# Redesigning a minibinder against Spy protein: a walk-through

The target is Spy protein from unclassified Picosynechococcus.

Target sequence: MLRQSFLFASTTALVLSSFSPAIAQVSDFTLEPSDSSQLLLANRFAENLKQNRGELMDKLNLSNSQKQQIQGIRQRYSSQMNTLTSQMRTARATMQNLAQSNASRSQLERQYRTVSNLREDIADLKFRQMMDIRDVLTVSQRQEMAEYLEAKKKVGSWFGDR

Starting binder, a 76-residue minibinder: DDDDDEDDFLEDLIWFILVSPFVLGDDEIDEIVEEVAEEADESGDGNEESIIRAFPSVLMERFGNPKFAIFFKPDE

The two are predicted to dock like this:
């Protein structure tokens, strides 16, 4: 369905839509066209981001040891970030429930502080991750990264070439 | 052709977008993609512009502060 069936999903969608509007509505619980379009566009940007990362890593001539260190840093911080992100999801859901209830101002203020503290913890964790990764690079590699990013900005002007 | 305040914001955003994939793993990028798609869908547009606008918001939540990219920019 999701794999090989992109081509065959188009054919299947044509067949299903010719059967009955009720069937189309039910199997539509129906991925709304906007949902599919948004995910496809977002996936395209993610692929571009991963490609840009690969180009940058090639430009910097990272050693295998540096690549392994960066991968290890990502894995270590990803585990800690998953914990904080899970806590943040719960905290935001609690905030939404309180906001829709007869909760007192004090209850809302305490929950807002919980959310705010989690946001600060997430920012601190990512800052440490960025610093650890920066420390893996040599000064020359940092300079090359800056040159690559500057060149990429000129080519990728969001408002045209001039 | 000098940059102004809005050009500084755009420059910071571009640096942030370009640097953040270097920091993130593939799994995190994929999770961000799902969040960007959800946020762009809430805006109701569904075009490339809504995706581009949603990316900074999601990345800011994951990184907390776009100025972290400054550590990879040429700096004065």
């Amino acid at each position: 369905m999701l794999r090989q069936s992109f081509l065959f999903a188009s054919t299947t969608a044509l067949v299903l839509s010719s059967f009955s509007p009720a069937i189309a509505q039910v199997s539509d619980f129906t991925l709304e066209p906007s949902d599919s379009s948004q995910l496809l566009l977002a996936n395209r940007f993610a692929e571009n981001l991963k490609q840009n990362r690969g180009e940058l890593m090639d430009k910097l001539n990272l050693s295998n040891s540096q690549k392994q260190q960066i991968q290890g840093i990502r894995q270590r911080y990803s585990s800690q970030m998953n914990t904080l992100t899970s806590q943040m999801r719960t905290a935001r859901a609690t905030m939404q429930n309180l906001a829709q209830s007869n909760a007192s101002r004090s209850q809302l203020e305490r929950q807002y502080r919980t959310v705010s503290n989690l946001r600060e913890d997430i920012a601190d964790l990512k800052f440490r991750q960025m610093m650890d990764i920066r420390d893996v690079l040599t000064v020359s590699q940092r300079q090359e990264m800056a040159e690559y990013l500057e060149a990429k900005k000129k080519v990728g002007s969001w408002f045209g070439d001039r | 052709d000098d940059d102004d305040d809005e050009d500084d914001f755009l420059e910071d955003l571009i640096w942030f977008i370009l640097v953040s994939p270097f920091v993130l793993g593939d799994d995190e990028i994929d999770e961000i993609v799902e969040e960007v798609a959800e946020e762009a869908d809430e805006s109701g547009d569904g075009n490339e512009e809504s995706i581009i606008r949603a990316f900074p918001s999601v990345l800011m939540e994951r990184f907390g502060n776009p100025k972290f990219a400054i550590f990879f920019k040429p700096d004065e």

Nobody tested these proteins for binding; every structure, contact and ranking below was computed by a structure prediction model.

## Glu11→Lys / Phe22→His

Both swaps fell in the binder's helix 1, and the design ranked worse than the starting design, which stayed the running best. Glu11 had formed a salt bridge with the target's Lys153. Phe22 had filled a greasy pocket made by the target's Leu56, Met57, Leu62, Ile70, Ile133, Leu137 and Met145, while its backbone hydrogen-bonded to Arg74. With the swaps in place, the model could not settle on how the binder docks, so no new contacts can be read. A likely reason is charge: Lys11 would face another lysine. Polar His22 may have hurt too, and the pair cannot be separated.

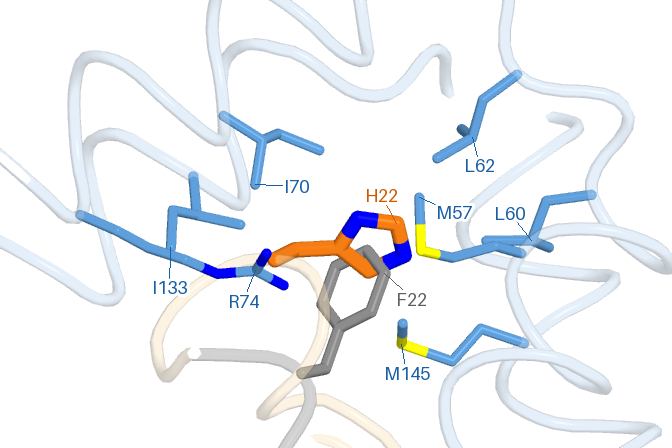
Close-up of Phe22→His, with the variant laid onto the earlier design's pose: old side chain gray, new one orange, and the target's Met57, Leu60, Leu62, Ile70, Arg74, Ile133 and Met145 blue. These views use one predicted model apiece and draw its polar contacts as dashes; a bond that most other predictions lack is treated as absent in the text.

## Leu24→Tyr / Phe55→Leu

Position 24 is in the loop after helix 1, and position 55 is in helix 3. This design ranked about the same as the running best, which was kept. Leu24 had used its backbone to hydrogen-bond with the target's Arg53 and Arg74. Tyr24 kept only the Arg53 bond, but its side chain reached the backbone of Lys126 and lay against Lys126 and Gln129. Leu55, smaller than phenylalanine and not aromatic, lost the contact with the target's Phe45. The binder also shifted, so gains and losses may simply have offset each other.

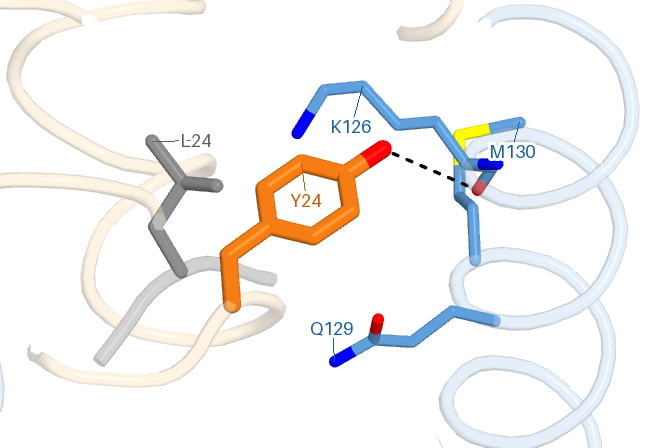
Close-up of Leu24→Tyr beside the target's Lys126, Gln129 and Met130.

## Phe63→Trp / Phe68→Met

These swaps, near the end of helix 3 and in helix 4, left the ranking about level, and the running best did not change. Trp63 held Phe63's contact with the target's Lys126 and added Met130. Met68 kept Met130 but exchanged Ala123 and Lys126 for Phe127. All four side chains are large and mostly nonpolar, which probably explains why the surface accepted the exchange.

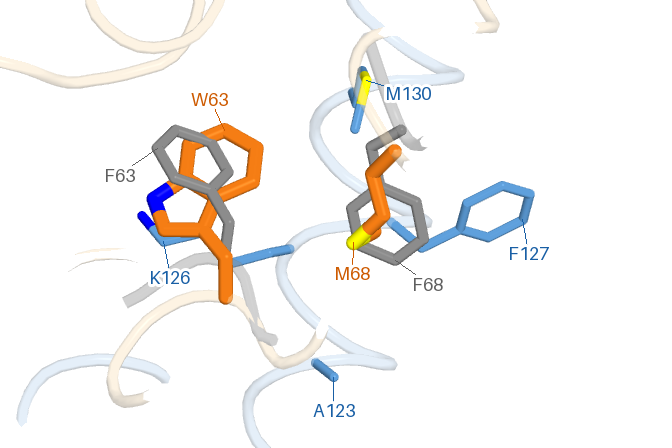
Close-up of Phe68→Met and Phe63→Trp beside the target's Ala123, Lys126, Phe127 and Met130.

## Phe22→Lys / Phe72→Leu

With one swap in helix 1 and one in helix 4, this design ranked worse, so the running best stood. Phe22 was still the residue buried in the greasy pocket; Phe72 had rested on the target's Met130, Arg134 and Met145. The model gave no trustworthy placement for the new binder. Lysine's positive charge is a poor match for a nonpolar pocket, and Arg74 close by is positive as well. That makes Lys22 the likelier culprit, though Leu72 was never tried alone.

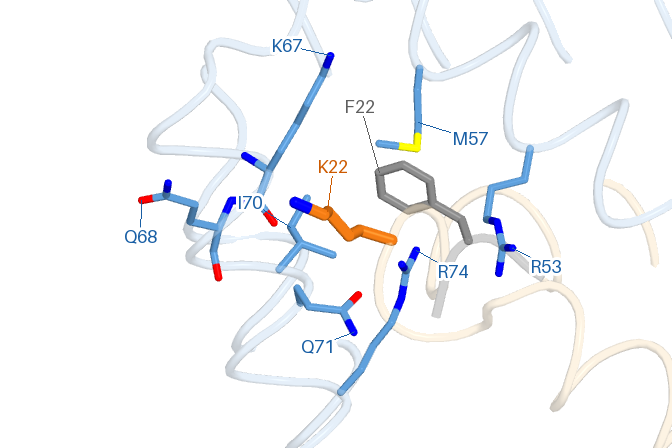
Close-up of Phe22→Lys, with the variant laid onto the earlier design's pose, beside the target's Arg53, Met57, Lys67, Gln68, Ile70, Gln71 and Arg74.

## Phe22→Glu / Ile52→Met

Here the helix 1 pocket residue became acidic and a helix 3 residue became methionine. The design ranked lower than the running best, which was retained. Ile52 had touched only the target's Phe45, and methionine is also nonpolar. Glu22 was the more drastic change: it put a negative charge where the pocket had held an aromatic ring. Arg74 might have seemed a natural partner for it, yet the docking again became uncertain, perhaps because burying a charge among nonpolar side chains is costly.

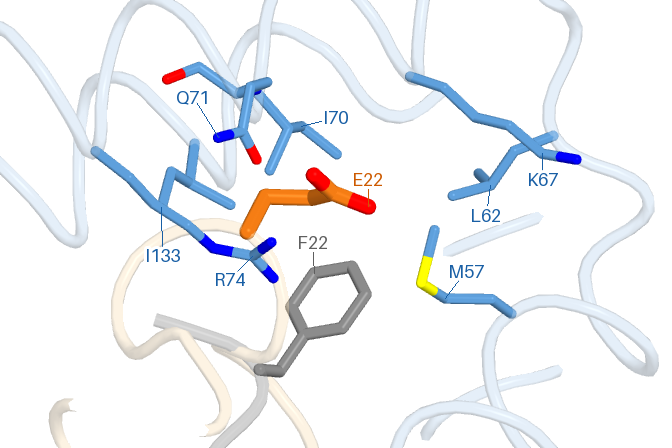
Close-up of Phe22→Glu, with the variant laid onto the earlier design's pose, beside the target's Met57, Leu62, Lys67, Ile70, Gln71, Arg74 and Ile133.

## Glu11→Ala / Pro21→Ala

Two helix 1 residues were cut back to alanine, and the design ranked better. It became the running best, and both alanines were carried forward. Ala11 gave up the salt bridge with the target's Lys153 but still touched that residue. Ala21 kept Leu49 and exchanged Pro21's side-chain contact with Arg53 for a backbone hydrogen bond to it. The binder shifted, and Ile14 and Ile17 gained contacts with Val155, Phe45 and Leu49. One plausible reason is that alanine lacks proline's ring, which restricts the backbone. The two swaps were not tested separately.

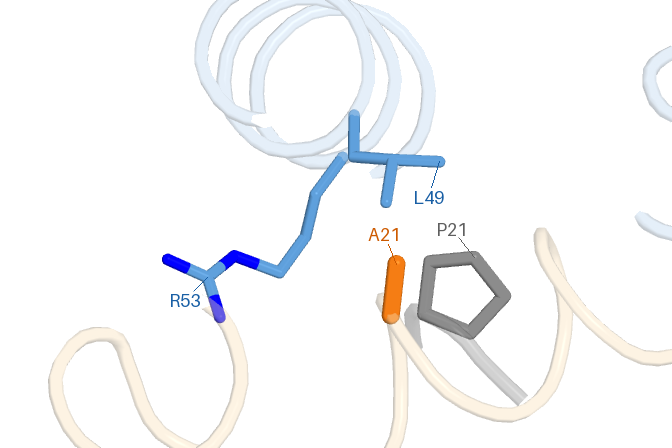
Close-up of Pro21→Ala beside the target's Leu49 and Arg53.

## Phe71→Asp / Phe72→Tyr

Both swaps were in helix 4, and the design ranked worse; the running best was unchanged. Phe71 had lain against the target's Phe127 and Met131, with a backbone hydrogen bond to Arg134, while Phe72 had covered Arg134 and Met145. Neither replacement held a steady contact, and the binder moved. Asp71 is small and charged, a poor substitute for an aromatic ring on a largely nonpolar surface. Tyr72 stayed aromatic, so its share of the loss is harder to judge.

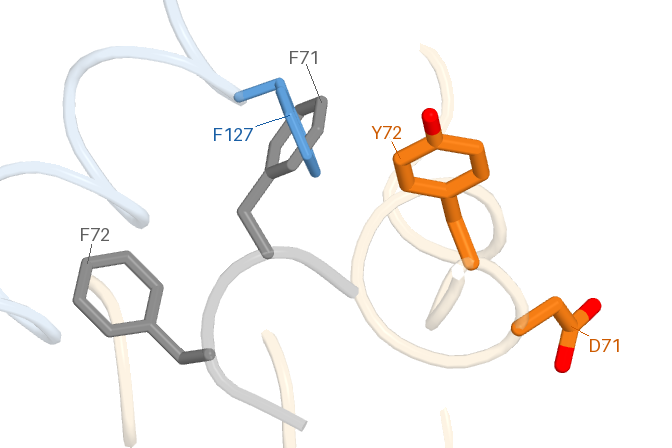
Close-up of Phe72→Tyr and Phe71→Asp, with the old binder laid onto the new pose, beside the target's Phe127.

## Asp30→Phe / Glu49→Gln

Position 30 is in helix 2 and position 49 in helix 3. The design ranked lower, and the running best remained. Asp30 had made a salt bridge with the target's Lys50. Phe30 lay against Lys50 and Ala46 instead, so it made more side-chain contact but had no charge to pair with the lysine. That lost pairing is a reasonable explanation. Residue 49 had no steady target contact before or after, so the contacts say nothing about its effect.

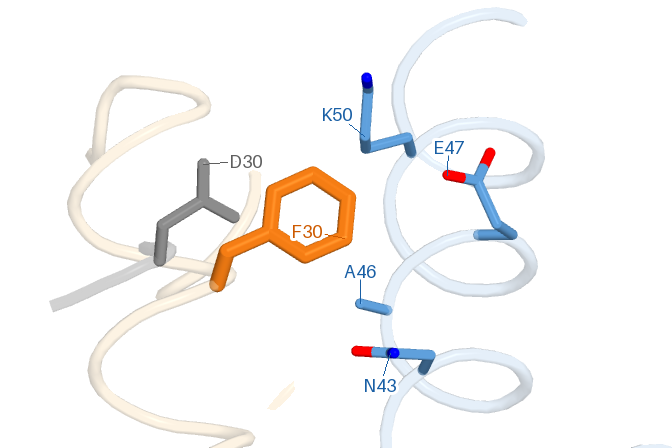
Close-up of Asp30→Phe beside the target's Asn43, Ala46, Glu47 and Lys50.

## Val19→Arg / Ala21→Pro

Both swaps were in helix 1, the second restoring the starting design's proline. This design ranked worse and was not carried forward. Val19 had only grazed the target's Met145 and Leu149; Ala21 had touched Leu49 and hydrogen-bonded to Arg53 through its backbone. No reliable docking emerged. Since the starting design docked confidently with Pro21, the charged Arg19 beside two nonpolar residues is the likelier cause, though not a proven one.

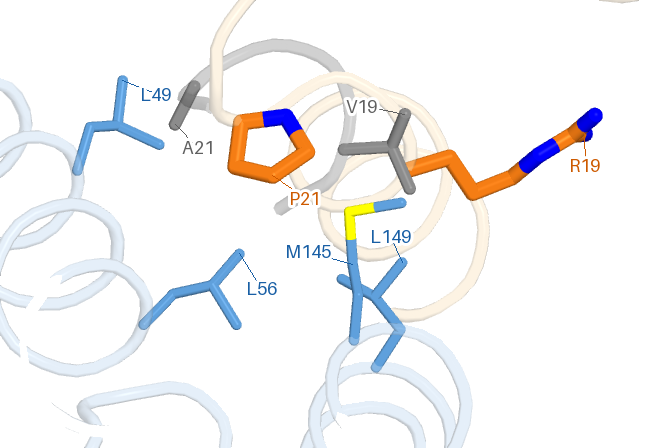
Close-up of Ala21→Pro and Val19→Arg beside the target's Leu49, Leu56, Met145 and Leu149.

## Leu10→Gly / Ala21→Arg

Again both swaps were in helix 1, and this design ranked far worse, leaving the running best in place. Leu10 had no steady target contact in the running best. Ala21 sat against Leu49 with its backbone bonded to Arg53. Arg21 would bring a long, positive side chain up to the target's own arginine, and like charges repel. The model lost confidence in the docking. Gly10 may have contributed by loosening the helix.

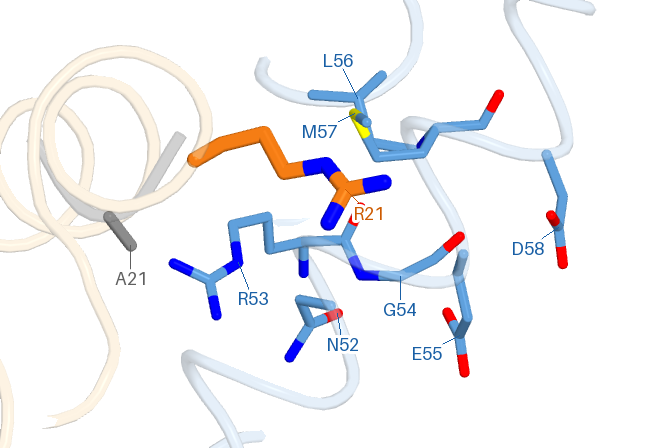
Close-up of Ala21→Arg, with the variant laid onto the earlier design's pose, beside the target's Asn52, Arg53, Gly54, Glu55, Leu56, Met57 and Asp58.

## Leu24→Tyr / Val33→His

The loop swap at 24 returned, now paired with one in helix 2. The design ranked worse, and the running best held. Leu24 had touched the target's Lys126 and hydrogen-bonded to Arg53 through its backbone; Val33 had sat on Ala42 and Ala46. This time the docking was unclear. Tyr24 had ranked level in other company, so suspicion falls on His33, a bulkier, polar residue against two small nonpolar ones. The backgrounds differed, however, so this remains a guess.

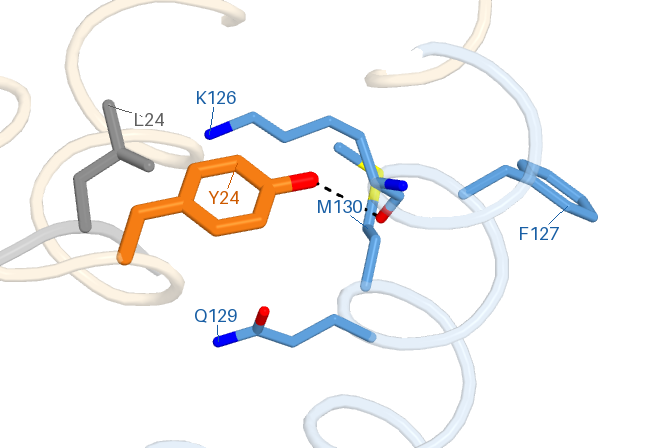
Close-up of Leu24→Tyr beside the target's Lys126, Phe127, Gln129 and Met130.

## Phe22→Met / Ile51→Trp

These swaps, in helix 1 and helix 3, gave a design that ranked worse, so the running best was kept. Met22 preserved the backbone hydrogen bond to Arg74 and the contacts with Leu56 and Met145, but lost Leu60 and Ile133. Trp51 kept Leu41 and Ala42 and exchanged Gln38 for Phe45. The binder shifted, and Ile14 and Ile17 lost contacts. Methionine is nonpolar but not aromatic, so it may fill the pocket less fully than phenylalanine.

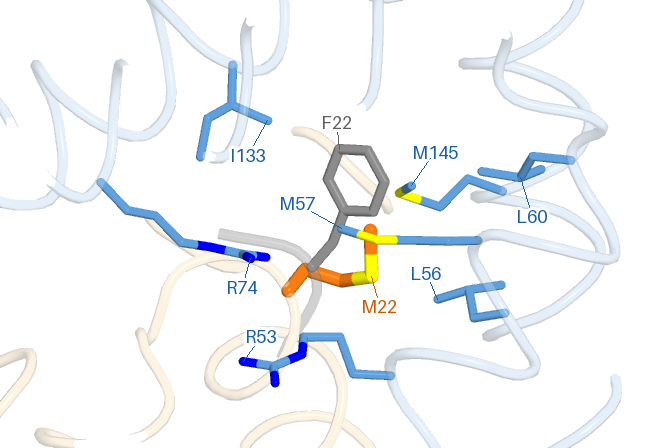
Close-up of Phe22→Met beside the target's Arg53, Leu56, Met57, Leu60, Arg74, Ile133 and Met145.

## Val23→Ile / Ala40→Leu

One swap was near the end of helix 1, the other in helix 2; each enlarged a nonpolar side chain. The design ranked far better and became the running best, with both swaps carried forward. Ile23 repeated Val23's contacts with the target's Gln129, Met130 and Ile133, including the backbone hydrogen bond to Gln129. Leu40 rested on Gln38, which Ala40 had scarcely reached. The added nonpolar bulk may have helped, but these modest local changes do not fully explain so large a gain, nor show which swap mattered more.

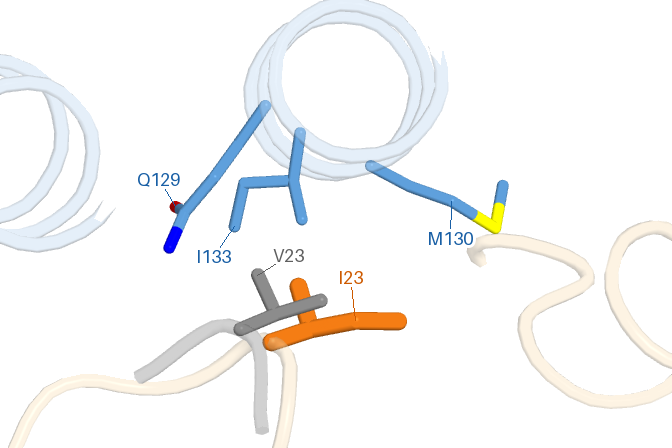
Close-up of Val23→Ile beside the target's Gln129, Met130 and Ile133.

## Trp15→Phe / Glu61→Asp

With one swap in helix 1 and one in helix 3, the design ranked lower, and the running best stayed. Phe15 still touched the target's Leu149 and Lys153, and added Glu150. Asp61 kept the salt bridge with Arg92 but lost the backbone hydrogen bond to it. The binder shifted, and Phe63 and Pro66 each lost a contact. Both new side chains are smaller, which may have weakened the fit, but the contacts do not settle the matter.

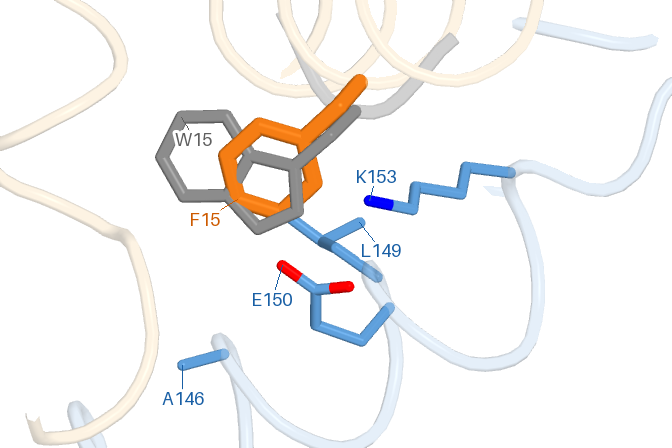
Close-up of Trp15→Phe beside the target's Ala146, Leu149, Glu150 and Lys153.

## Asp7→Val / Phe22→Glu

Both swaps were in helix 1, and the design ranked far worse; the running best was untouched. Asp7 had no steady target contact, whereas Phe22 still occupied its nonpolar pocket. The docking became unreliable, as it had with the earlier Glu22 design. A buried negative charge is again the simplest explanation, with Val7's part unknown.

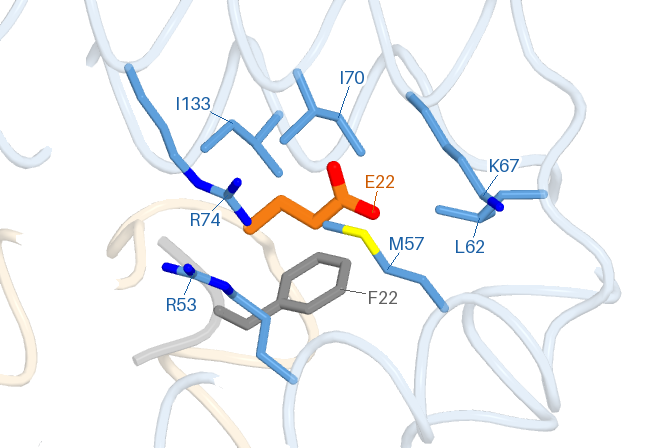
Close-up of Phe22→Glu, with the variant laid onto the earlier design's pose, beside the target's Arg53, Met57, Leu62, Lys67, Ile70, Arg74 and Ile133.

## Val33→Ala / Phe68→Leu

These swaps in helix 2 and helix 4 left the design ranked about the same, and the running best was retained. Ala33 kept the target's Ala42 but lost Ala46; Leu68 kept Met130 but lost Lys126. Both replacements are smaller yet still nonpolar, which may be why the trimming cost little.

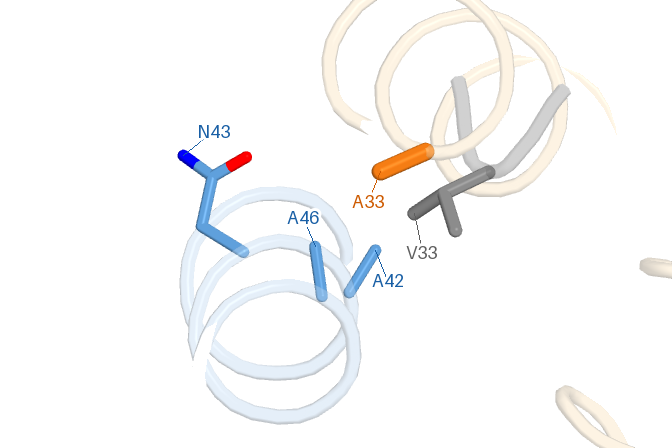
Close-up of Val33→Ala beside the target's Ala42, Asn43 and Ala46.

## Leu10→Met / Glu28→Pro

With swaps in helix 1 and helix 2, this design ranked far worse, and the running best stood. Residue 10 had no steady target contact either way. Glu28 had made a salt bridge with the target's Lys126, which uncharged Pro28 could not replace. The binder shifted, losing Asp12's salt bridge with Lys153 and the backbone hydrogen bonds from Ala21 and Leu24 to Arg53. Proline also fits poorly within helices, so the damage may go beyond the missing charge.

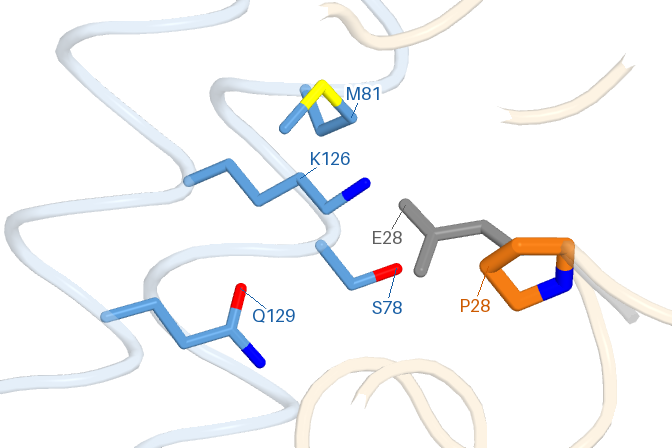
Close-up of Glu28→Pro beside the target's Ser78, Met81, Lys126 and Gln129.

## The overall best design

The overall best carries Glu11→Ala, Pro21→Ala, Val23→Ile and Ala40→Leu, and ranked far better than the starting design.

Final binder sequence: DDDDDEDDFLADLIWFILVSAFILGDDEIDEIVEEVAEELDESGDGNEESIIRAFPSVLMERFGNPKFAIFFKPDE

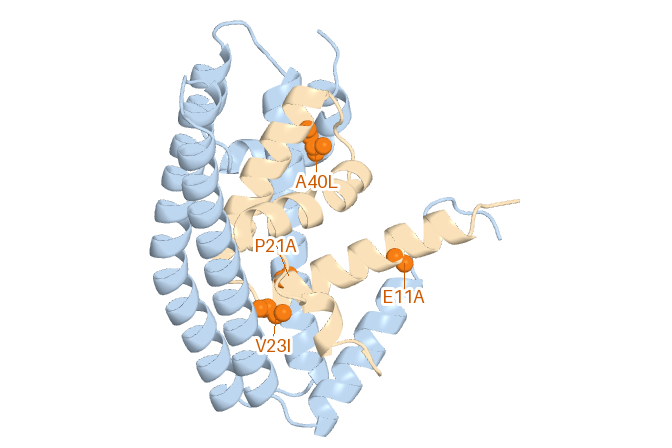
The whole final complex, with the target pale blue, the binder pale orange, and the side chains that differ from the start shown as orange spheres.

## What this target wants from a binder

The predictions favor a large aromatic residue at binder position 22, in the pocket lined by the target's Leu56, Met57, Ile133, Leu137 and Met145. Histidine, lysine, glutamate and methionine all ranked worse there, though always alongside another swap. Nearby, small Ala21 and nonpolar Ile23 belong to the best design; arginine at 21 is best avoided.

The target's lysines and arginines favor acidic partners: Asp30 for Lys50, Glu28 for Lys126 and Glu61 for Arg92. Losing the charge at 28 or 30 accompanied a lower ranking. This is not a universal rule, since Glu11→Ala was part of a better design.

In helix 4, nonpolar side chains suit positions 68 and 71. Methionine and leucine were tolerated at 68, while aspartate at 71 came with a worse ranking. Position 33 accepted alanine, but histidine there is doubtful. Above all, the predictions warn against placing charge in nonpolar pockets, positive side chains beside the target's own, or proline within helix 2.